Substitutions in a nanobody directed at a bacterial response regulator receiver protein

The target is a bacterial response regulator receiver protein, and the sequence shown may be one domain of it. The site spans a helix, nearby strands and several loops. The binder is a 119-residue nanobody (VHH) that meets this site with its three variable loops, CDR1, CDR2 and CDR3.

Target sequence: MEKKSILIIDDDPLTCTVIKNHLRNSMYTSTCLRKGTTASELLFRTPDDFSLIFLDRVLPDIDSSALLKSLKTHPTLRAIPVIMITANAEKSEKINAFQNGIYDLLMKPLDKKLLLLVIKRALEDSRNLVLC

Starting nanobody: QVQLAETGGGLVQPGGARTLSCAASESVSDLFLIGWYRQAPGKPRELVAEIINNGKIRYGDSLKGRFTISRDNAANTVNLQMNNLAPEDTALYYCNARDVSSDSLDDYWGQGTQVTVSS

Folding the sequences together gives this model.
Amino acid sequence: MEKKSILIIDDDPLTCTVIKNHLRNSMYTSTCLRKGTTASELLFRTPDDFSLIFLDRVLPDIDSSALLKSLKTHPTLRAIPVIMITANAEKSEKINAFQNGIYDLLMKPLDKKLLLLVIKRALEDSRNLVLC
Amino acid sequence: QVQLAETGGGLVQPGGARTLSCAASESVSDLFLIGWYRQAPGKPRELVAEIINNGKIRYGDSLKGRFTISRDNAANTVNLQMNNLAPEDTALYYCNARDVSSDSLDDYWGQGTQVTVSS
């Protein structure tokens, strides 16, 4: 049975470990990348491979807002829900992220029940939008 | 470093069948994807079939229906069942894998196995 594939873009290996542990024995698979440039390469090469993206607000190599914009202008990738993850965010930063097209924002540390709930909602909402 | 070894090539009669096998030095379930490409003389390399780590299978546009890819985790192989072979299927068939590390995407290729369908 095909599982939904989740891409995690975060340079902190603890974040990757936490999310993978929370998704253990779930209906989801996950892939972690530390760099936004590598993530961009993977996503643009095969845009159908992922159903959801976790995007850290701060990346070591590129501006996460620029990456988000590039995804949302792509005809296939734009449909993928992006959930931003961050250790902290001011109100203005949250507003800006939603205006740039994120589906939701989660604060670290990532709670398992909330993570699974947001994933389920994001995937359900994306499916309904595509089934027009 | 992932090493890939193809077996199962050879001469086949038109309408015949053949199974190619790819053995990997790493667990095939730990690779982001693994699959098959082919290249006929004078033509670009083209996707035949691949399995992504979430279980999704992708076939080349003209090959779906005659070719079936499967993963055998116990044998640690990825197999390509080819049916109703035609001379147009004559090509060097390559196993391909992609490993995704936190910093890079790494592509690996086998040496290839020749499938020749007599005309």

Every structure and binding outcome here comes from computation, and none has been measured. Numbering is sequential along each chain and follows no antibody scheme. Residues belong to the binder unless marked as the target's.

The helical part of the site comprises target T38, E41, L42 and R45. The strands contribute target S5, T29 and T31 to L33, and the loops add target M1 to K3, R34, T46 and D48 to F50. Each candidate makes one substitution in the working design, meaning the best design so far, and is compared with it. The starting nanobody is the first working design.

Candidate 1. N54W alters CDR2, where N54 hydrogen-bonds to the backbone of target K3, partly through its own backbone, and rests against target K3, S5 and T29. With N54W, predicted binding weakens. The variant has no reliable modelled pose, so its contacts are unknown. A large indole may fit poorly where a small amide lies close to the target backbone. N54 stays.

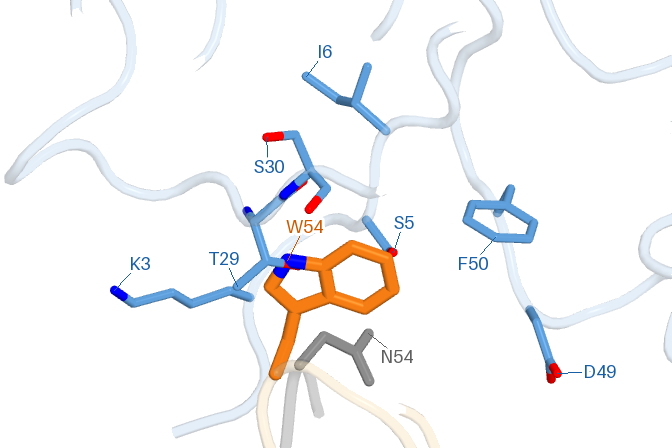
N54W overlaid on the earlier design's pose near target K3, S5 and T29, with the old side chain gray, the new one orange and target residues blue. In every panel, a dashed line is a polar contact in that particular model; the text counts only contacts that most of the models share.

Candidate 2. S102E changes a CDR3 serine that lies against target R34 and shares a backbone hydrogen bond with it. One would expect this variant to bind more weakly than the working design. Glutamate could in principle pair with the arginine, but no dependable pose emerges and the loss is unexplained. S102 is kept.

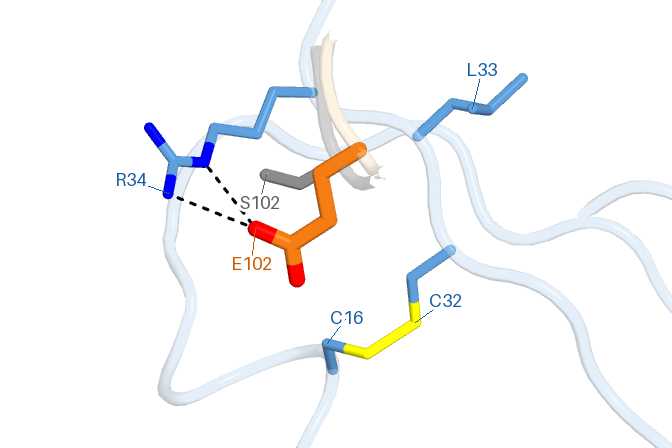
S102E beside target C32, L33 and R34.

Candidate 3. D107E lengthens the CDR3 aspartate that forms a salt bridge with target R45. In the prediction, the variant looks like a worse binder than the working design, and its placement is uncertain. Since the charge is unchanged, the extra methylene may put the carboxylate at a less suitable distance from the arginine. D107 remains.

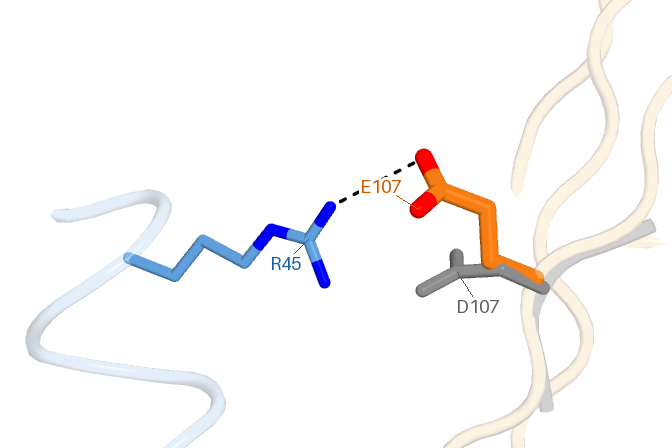
D107E beside target R45.

Candidate 4. R58G removes the CDR2 side chain that makes a salt bridge with target D49. Carrying R58G, the binder forms a weaker predicted interaction than the working design does. The complex cannot be modelled with confidence, but a plausible cause is the loss of a positive partner for the acidic target loop. R58 is retained.

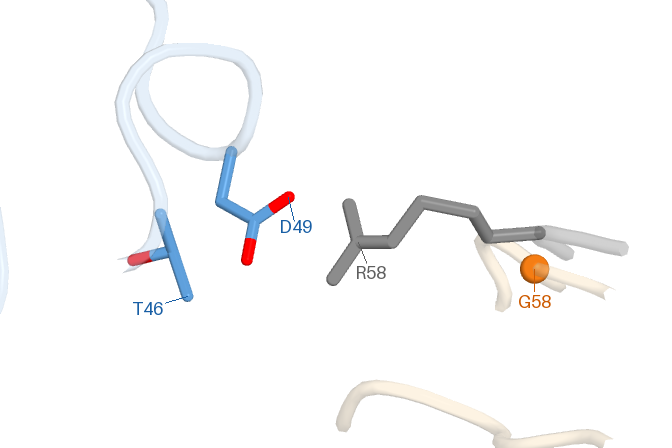
R58G near target T46 and D49.

Candidate 5. F32H replaces a CDR1 phenylalanine that sits against target L42 and F50. The computed effect is improved engagement of the target. H32 keeps the contact with target F50, gives up target L42 and adds a hydrogen bond to target D49. Elsewhere, V100 now reaches target L42, and R98 stops packing against target R45. Histidine probably suits this border between hydrophobic and acidic surface because its ring can both pack and donate a hydrogen bond. F32H enters the working design.

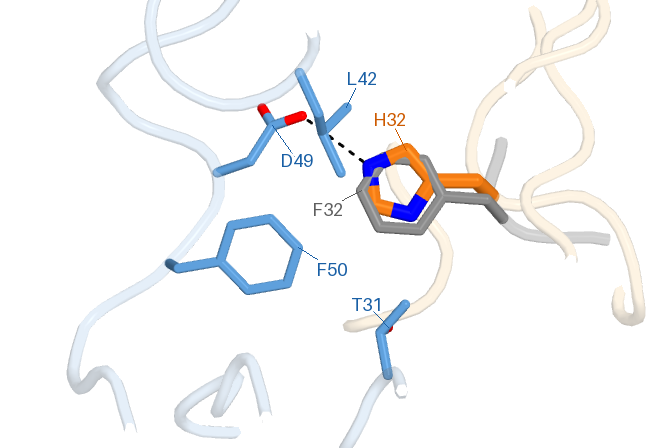
F32H among target T31, L42, D49 and F50.

Candidate 6. L105G removes a CDR3 leucine that lies on the target helix, touching T38, E41 and L42 there. The substitution is predicted to reduce affinity sharply, and it leaves no trustworthy pose. Glycine cannot cover the helix surface and also makes the loop more flexible, either of which could account for the loss. L105 stays.

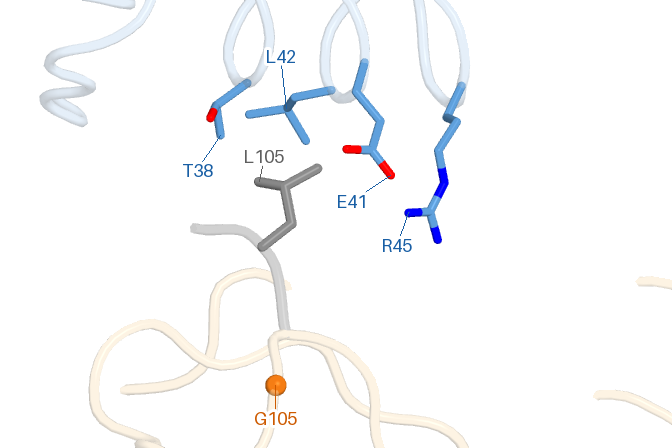
L105G overlaid on the earlier design's pose, with target T38, E41, L42 and R45.

Candidate 7. R98Y replaces a CDR3 arginine that sits close to the like charge of target R45. With R98Y, predicted binding weakens greatly, and the binder's position is unresolved. Removing an apparent repulsion is therefore not enough. The arginine may be useful because acidic target E41 and D49 are also in the vicinity, or a rigid ring may fit badly. R98 is kept.

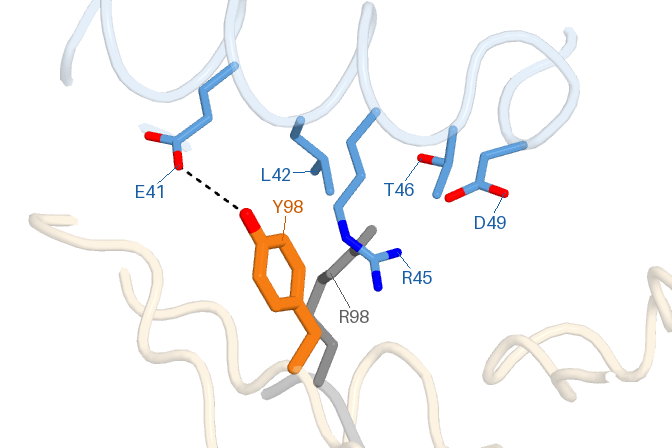
R98Y near target E41, R45, T46 and D49.

Candidate 8. N54R changes the asparagine that hydrogen-bonds to the backbone of target K3 and, in the current working design, touches target S5. The variant would be expected to bind far more weakly than that design. No credible pose is available to show why. Positive charge near the target lysine could contribute, but the result with tryptophan suggests that size, or loss of the amide, is the shared problem. N54 remains.

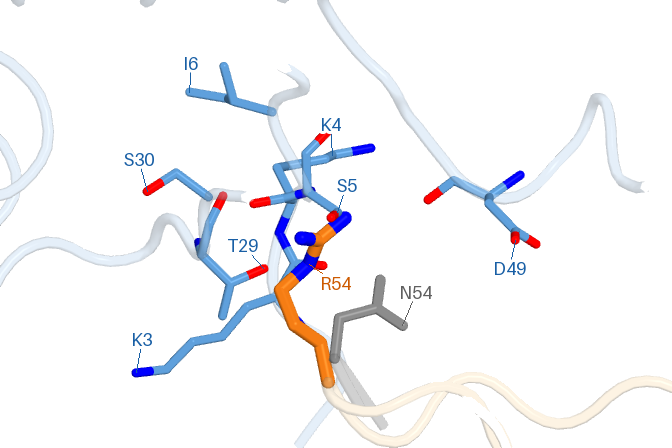
N54R overlaid on the earlier design's pose, with target K3, S5, T29 and D49.

Candidate 9. D103W replaces a CDR3 aspartate that at this stage forms a salt bridge with target R34. The modelled variant looks like a much worse binder than the working design and has no well-defined pose. Tryptophan can stack on arginine, but here it seems a poor exchange for a compact, oppositely charged partner. D103 is retained.

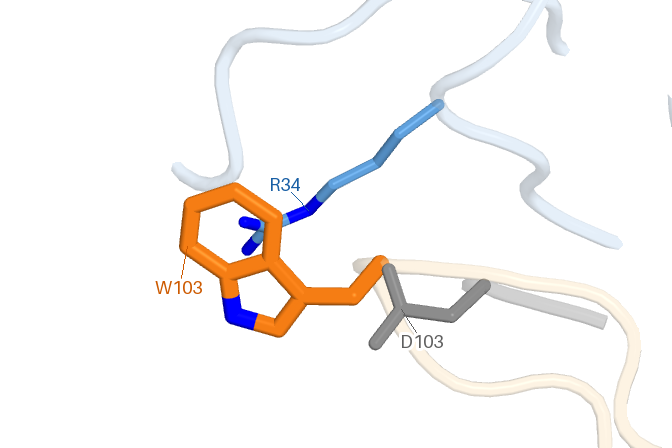
D103W beside target R34.

Candidate 10. L105I swaps the leucine on target T38, E41 and L42 for its isomer. Carrying L105I, the binder forms a predicted interaction much stronger than that of the working design. I105 touches the same target residues, while V100 loses its contact with target L33, so the contacts alone do not explain the gain. Isoleucine branches closer to the backbone and may fit the helix better or steady the loop. L105I is carried forward alongside F32H.

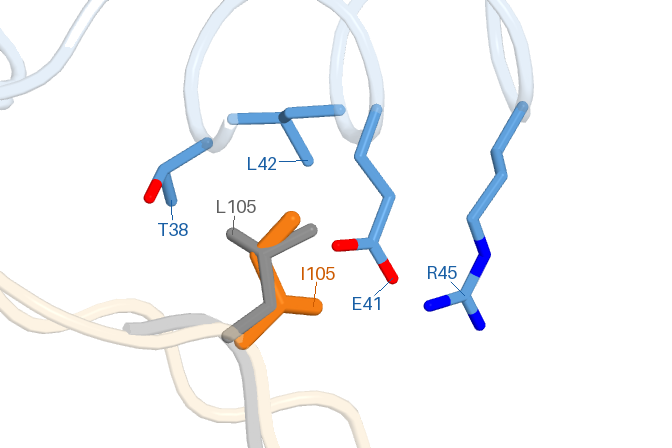
L105I against target T38, E41, L42 and R45.

Candidate 11. N54E places an acid where N54 hydrogen-bonds to the backbone of target K3 and contacts target K3 and S5. Computed engagement of the target is greatly reduced, and the pose is unreliable. Aromatic, basic and acidic replacements have now all fared worse. Each is larger than asparagine and lacks its amide, which suggests that fit and hydrogen bonding matter more here than charge. N54 stays.

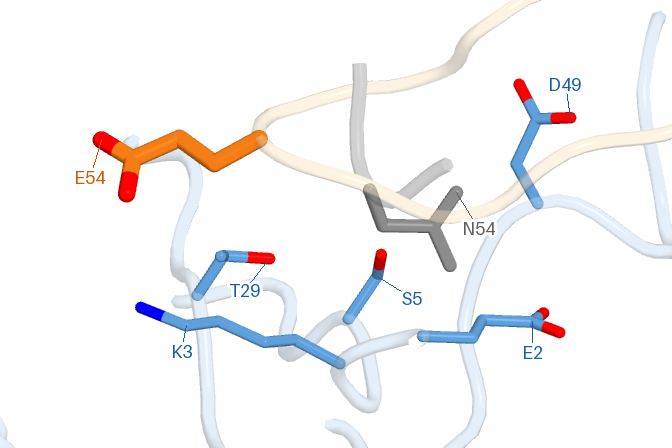
N54E near target E2, K3, S5 and T29.

Candidate 12. S102E is applied to the design carrying F32H and L105I, in which S102 still lies against target R34 and bonds to its backbone. The substitution is predicted to be roughly neutral for affinity. E102 preserves those contacts, adds a salt bridge with target R34 and touches target C32. The cost of desolvating and ordering a glutamate may offset these additions. The contrast with candidate 2 suggests that tolerance depends on the rest of the interface. S102 is kept.

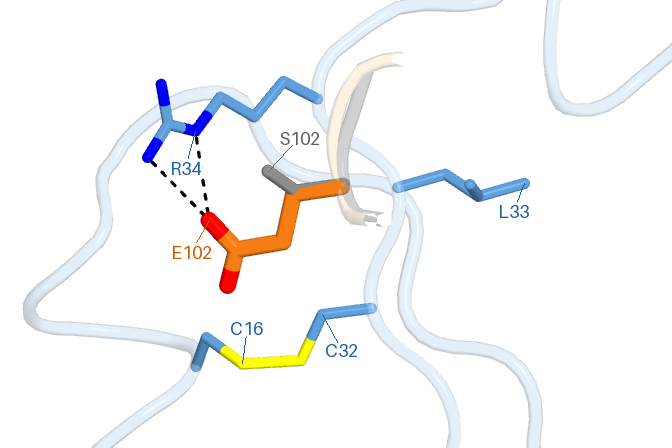
S102E with target C16, C32, L33 and R34.

Candidate 13. I52L alters a CDR2 isoleucine that only grazes target D49. With I52L, predicted binding improves. L52 packs against target D49, and H32 now does so too, in addition to its hydrogen bond. Leucine branches farther from the backbone, which probably brings its methyl groups within reach of the aspartate and makes the local fit closer. I52L joins the working design.

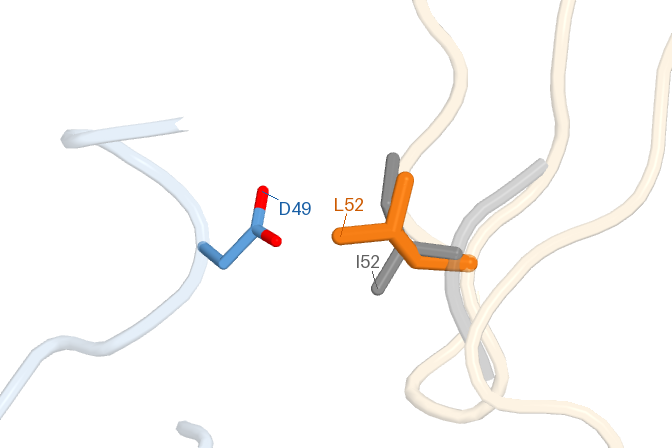
I52L beside target D49.

Candidate 14. L52G removes the leucine side chain now resting on target D49. One would expect this variant to bind far more weakly than the working design. G52 makes no persistent contact with the target, and the losses spread: H32 no longer packs against target D49, N54 leaves target T29, and K56 loses a salt bridge with target D48. The leucine thus appears to support its neighbours as well as touching the target. L52 remains.

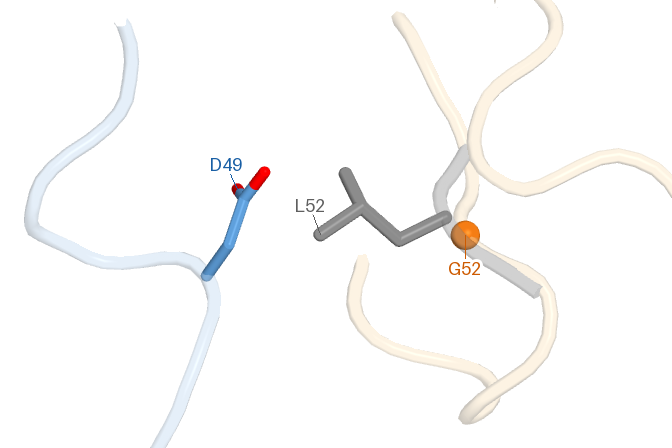
L52G beside target D49.

Candidate 15. S101N changes a CDR3 serine that makes only glancing contact with target C32 and L33. In the prediction, the variant looks like neither a better nor a worse binder than the working design. N101 is just as marginally involved, so the position probably lies too far out for this small polar exchange to matter. S101 is retained.

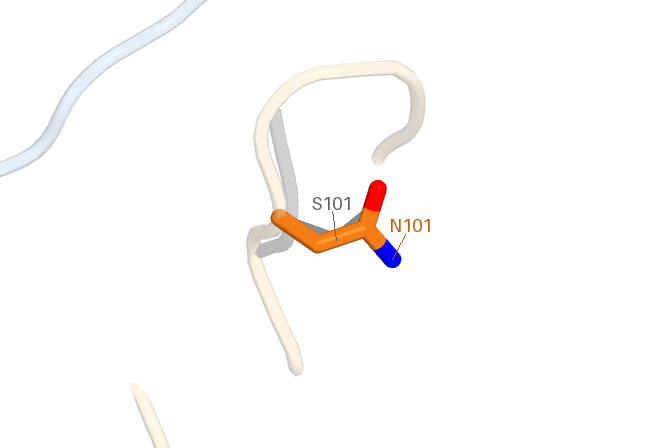
S101N, with no target residue near enough to be drawn.

Candidate 16. R58Y replaces the arginine that now forms salt bridges with target D48 and D49. Carrying R58Y, the binder forms a much weaker predicted interaction than the working design does, with no convincing pose. Tyrosine offers bulk and a hydroxyl but, like glycine, no charge, which again points to a need for a cation. R58 stays.

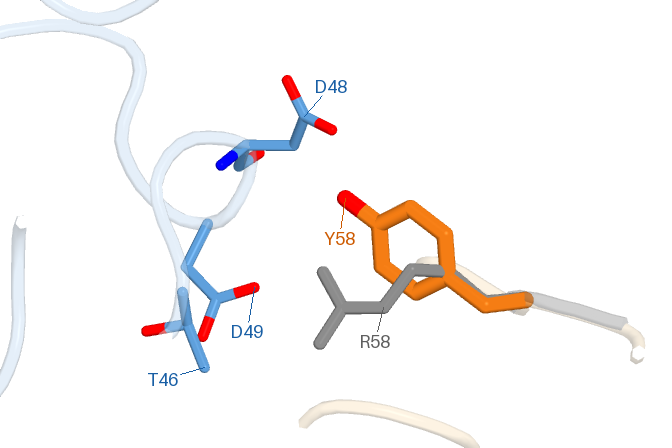
R58Y near target T46, D48 and D49.

Candidate 17. S102E is made in the design that also carries I52L, where S102 keeps its packing and backbone hydrogen bond with target R34. Computed engagement is comparable to that of the working design. As in candidate 12, E102 retains these interactions, forms a salt bridge with target R34 and reaches target C32. The bridge may add little because D103 already pairs with that arginine. S102 is kept.

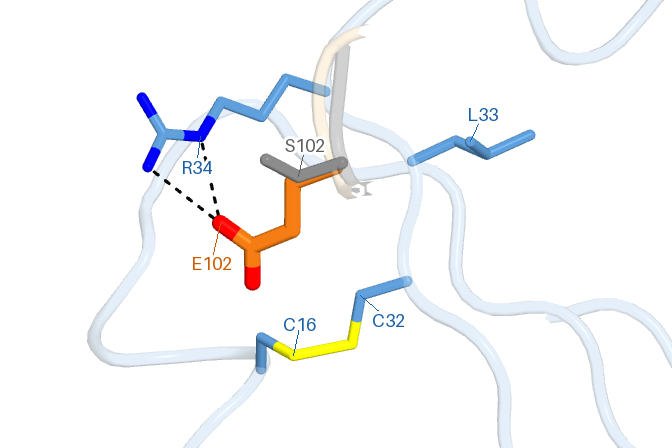
S102E next to target C32, L33 and R34.

Candidate 18. R58E reverses the charge of the residue paired with target D48 and D49. The substitution is predicted to lower affinity steeply. E58 sits close to the like charge of target D48, K56 loses its salt bridge with that residue, and R98 loses a hydrogen bond to target T46. Repulsion probably compounds the loss of the cation, a loss common to all the replacements tried here. R58 remains.

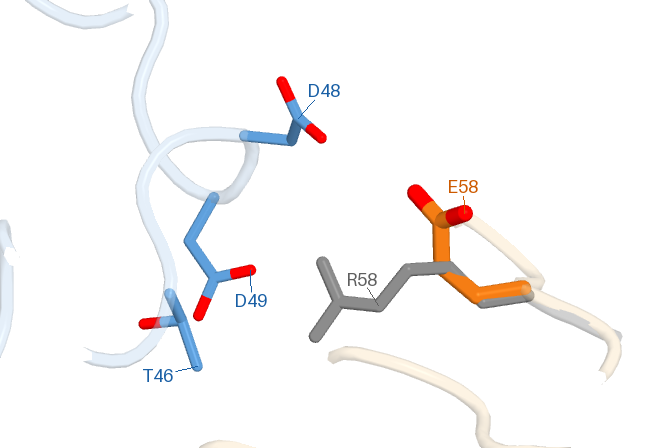
R58E facing target T46, D48 and D49.

The best design overall is candidate 13, which carries F32H, I52L and L105I. It is predicted to bind far better than the starting nanobody, and its interface is modelled with confidence.

Final nanobody: QVQLAETGGGLVQPGGARTLSCAASESVSDLHLIGWYRQAPGKPRELVAEILNNGKIRYGDSLKGRFTISRDNAANTVNLQMNNLAPEDTALYYCNARDVSSDSIDDYWGQGTQVTVSS

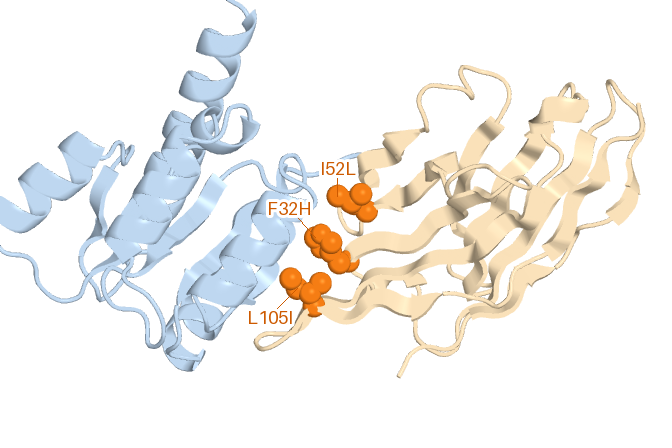
The whole final complex, with the target pale blue, the binder pale orange and the side chains that differ from the start shown as orange spheres.

At the acidic loop containing target D48 and D49, the predictions favor positive charge together with close packing. K56, R58 and R98 all form salt bridges there in the final model. R98 is preferred over tyrosine despite its proximity to target R45, while K56 is untested. Position 32 favors histidine, which hydrogen-bonds to target D49 while resting on target F50, and position 52 favors leucine.

On the target helix, the predictions favor an aliphatic side chain at 105, with isoleucine well ahead of leucine. They also favor aspartate at 103 and 107, opposite target R34 and R45 respectively. Backbone hydrogen bonds join N54 to target K3 and S102 to target R34. Position 54 does best with the small asparagine, whereas asparagine at 101 and glutamate at 102 bring no predicted gain.

The changes to avoid, according to the predictions, are glycine at 52 or 105, larger residues at 54, loss or reversal of the charge at 58, aromatic replacements at 98 or 103, and a longer acid at 107. The predicted gains all come from side chains of similar size that appear to refine the fit while leaving the charged pairs in place.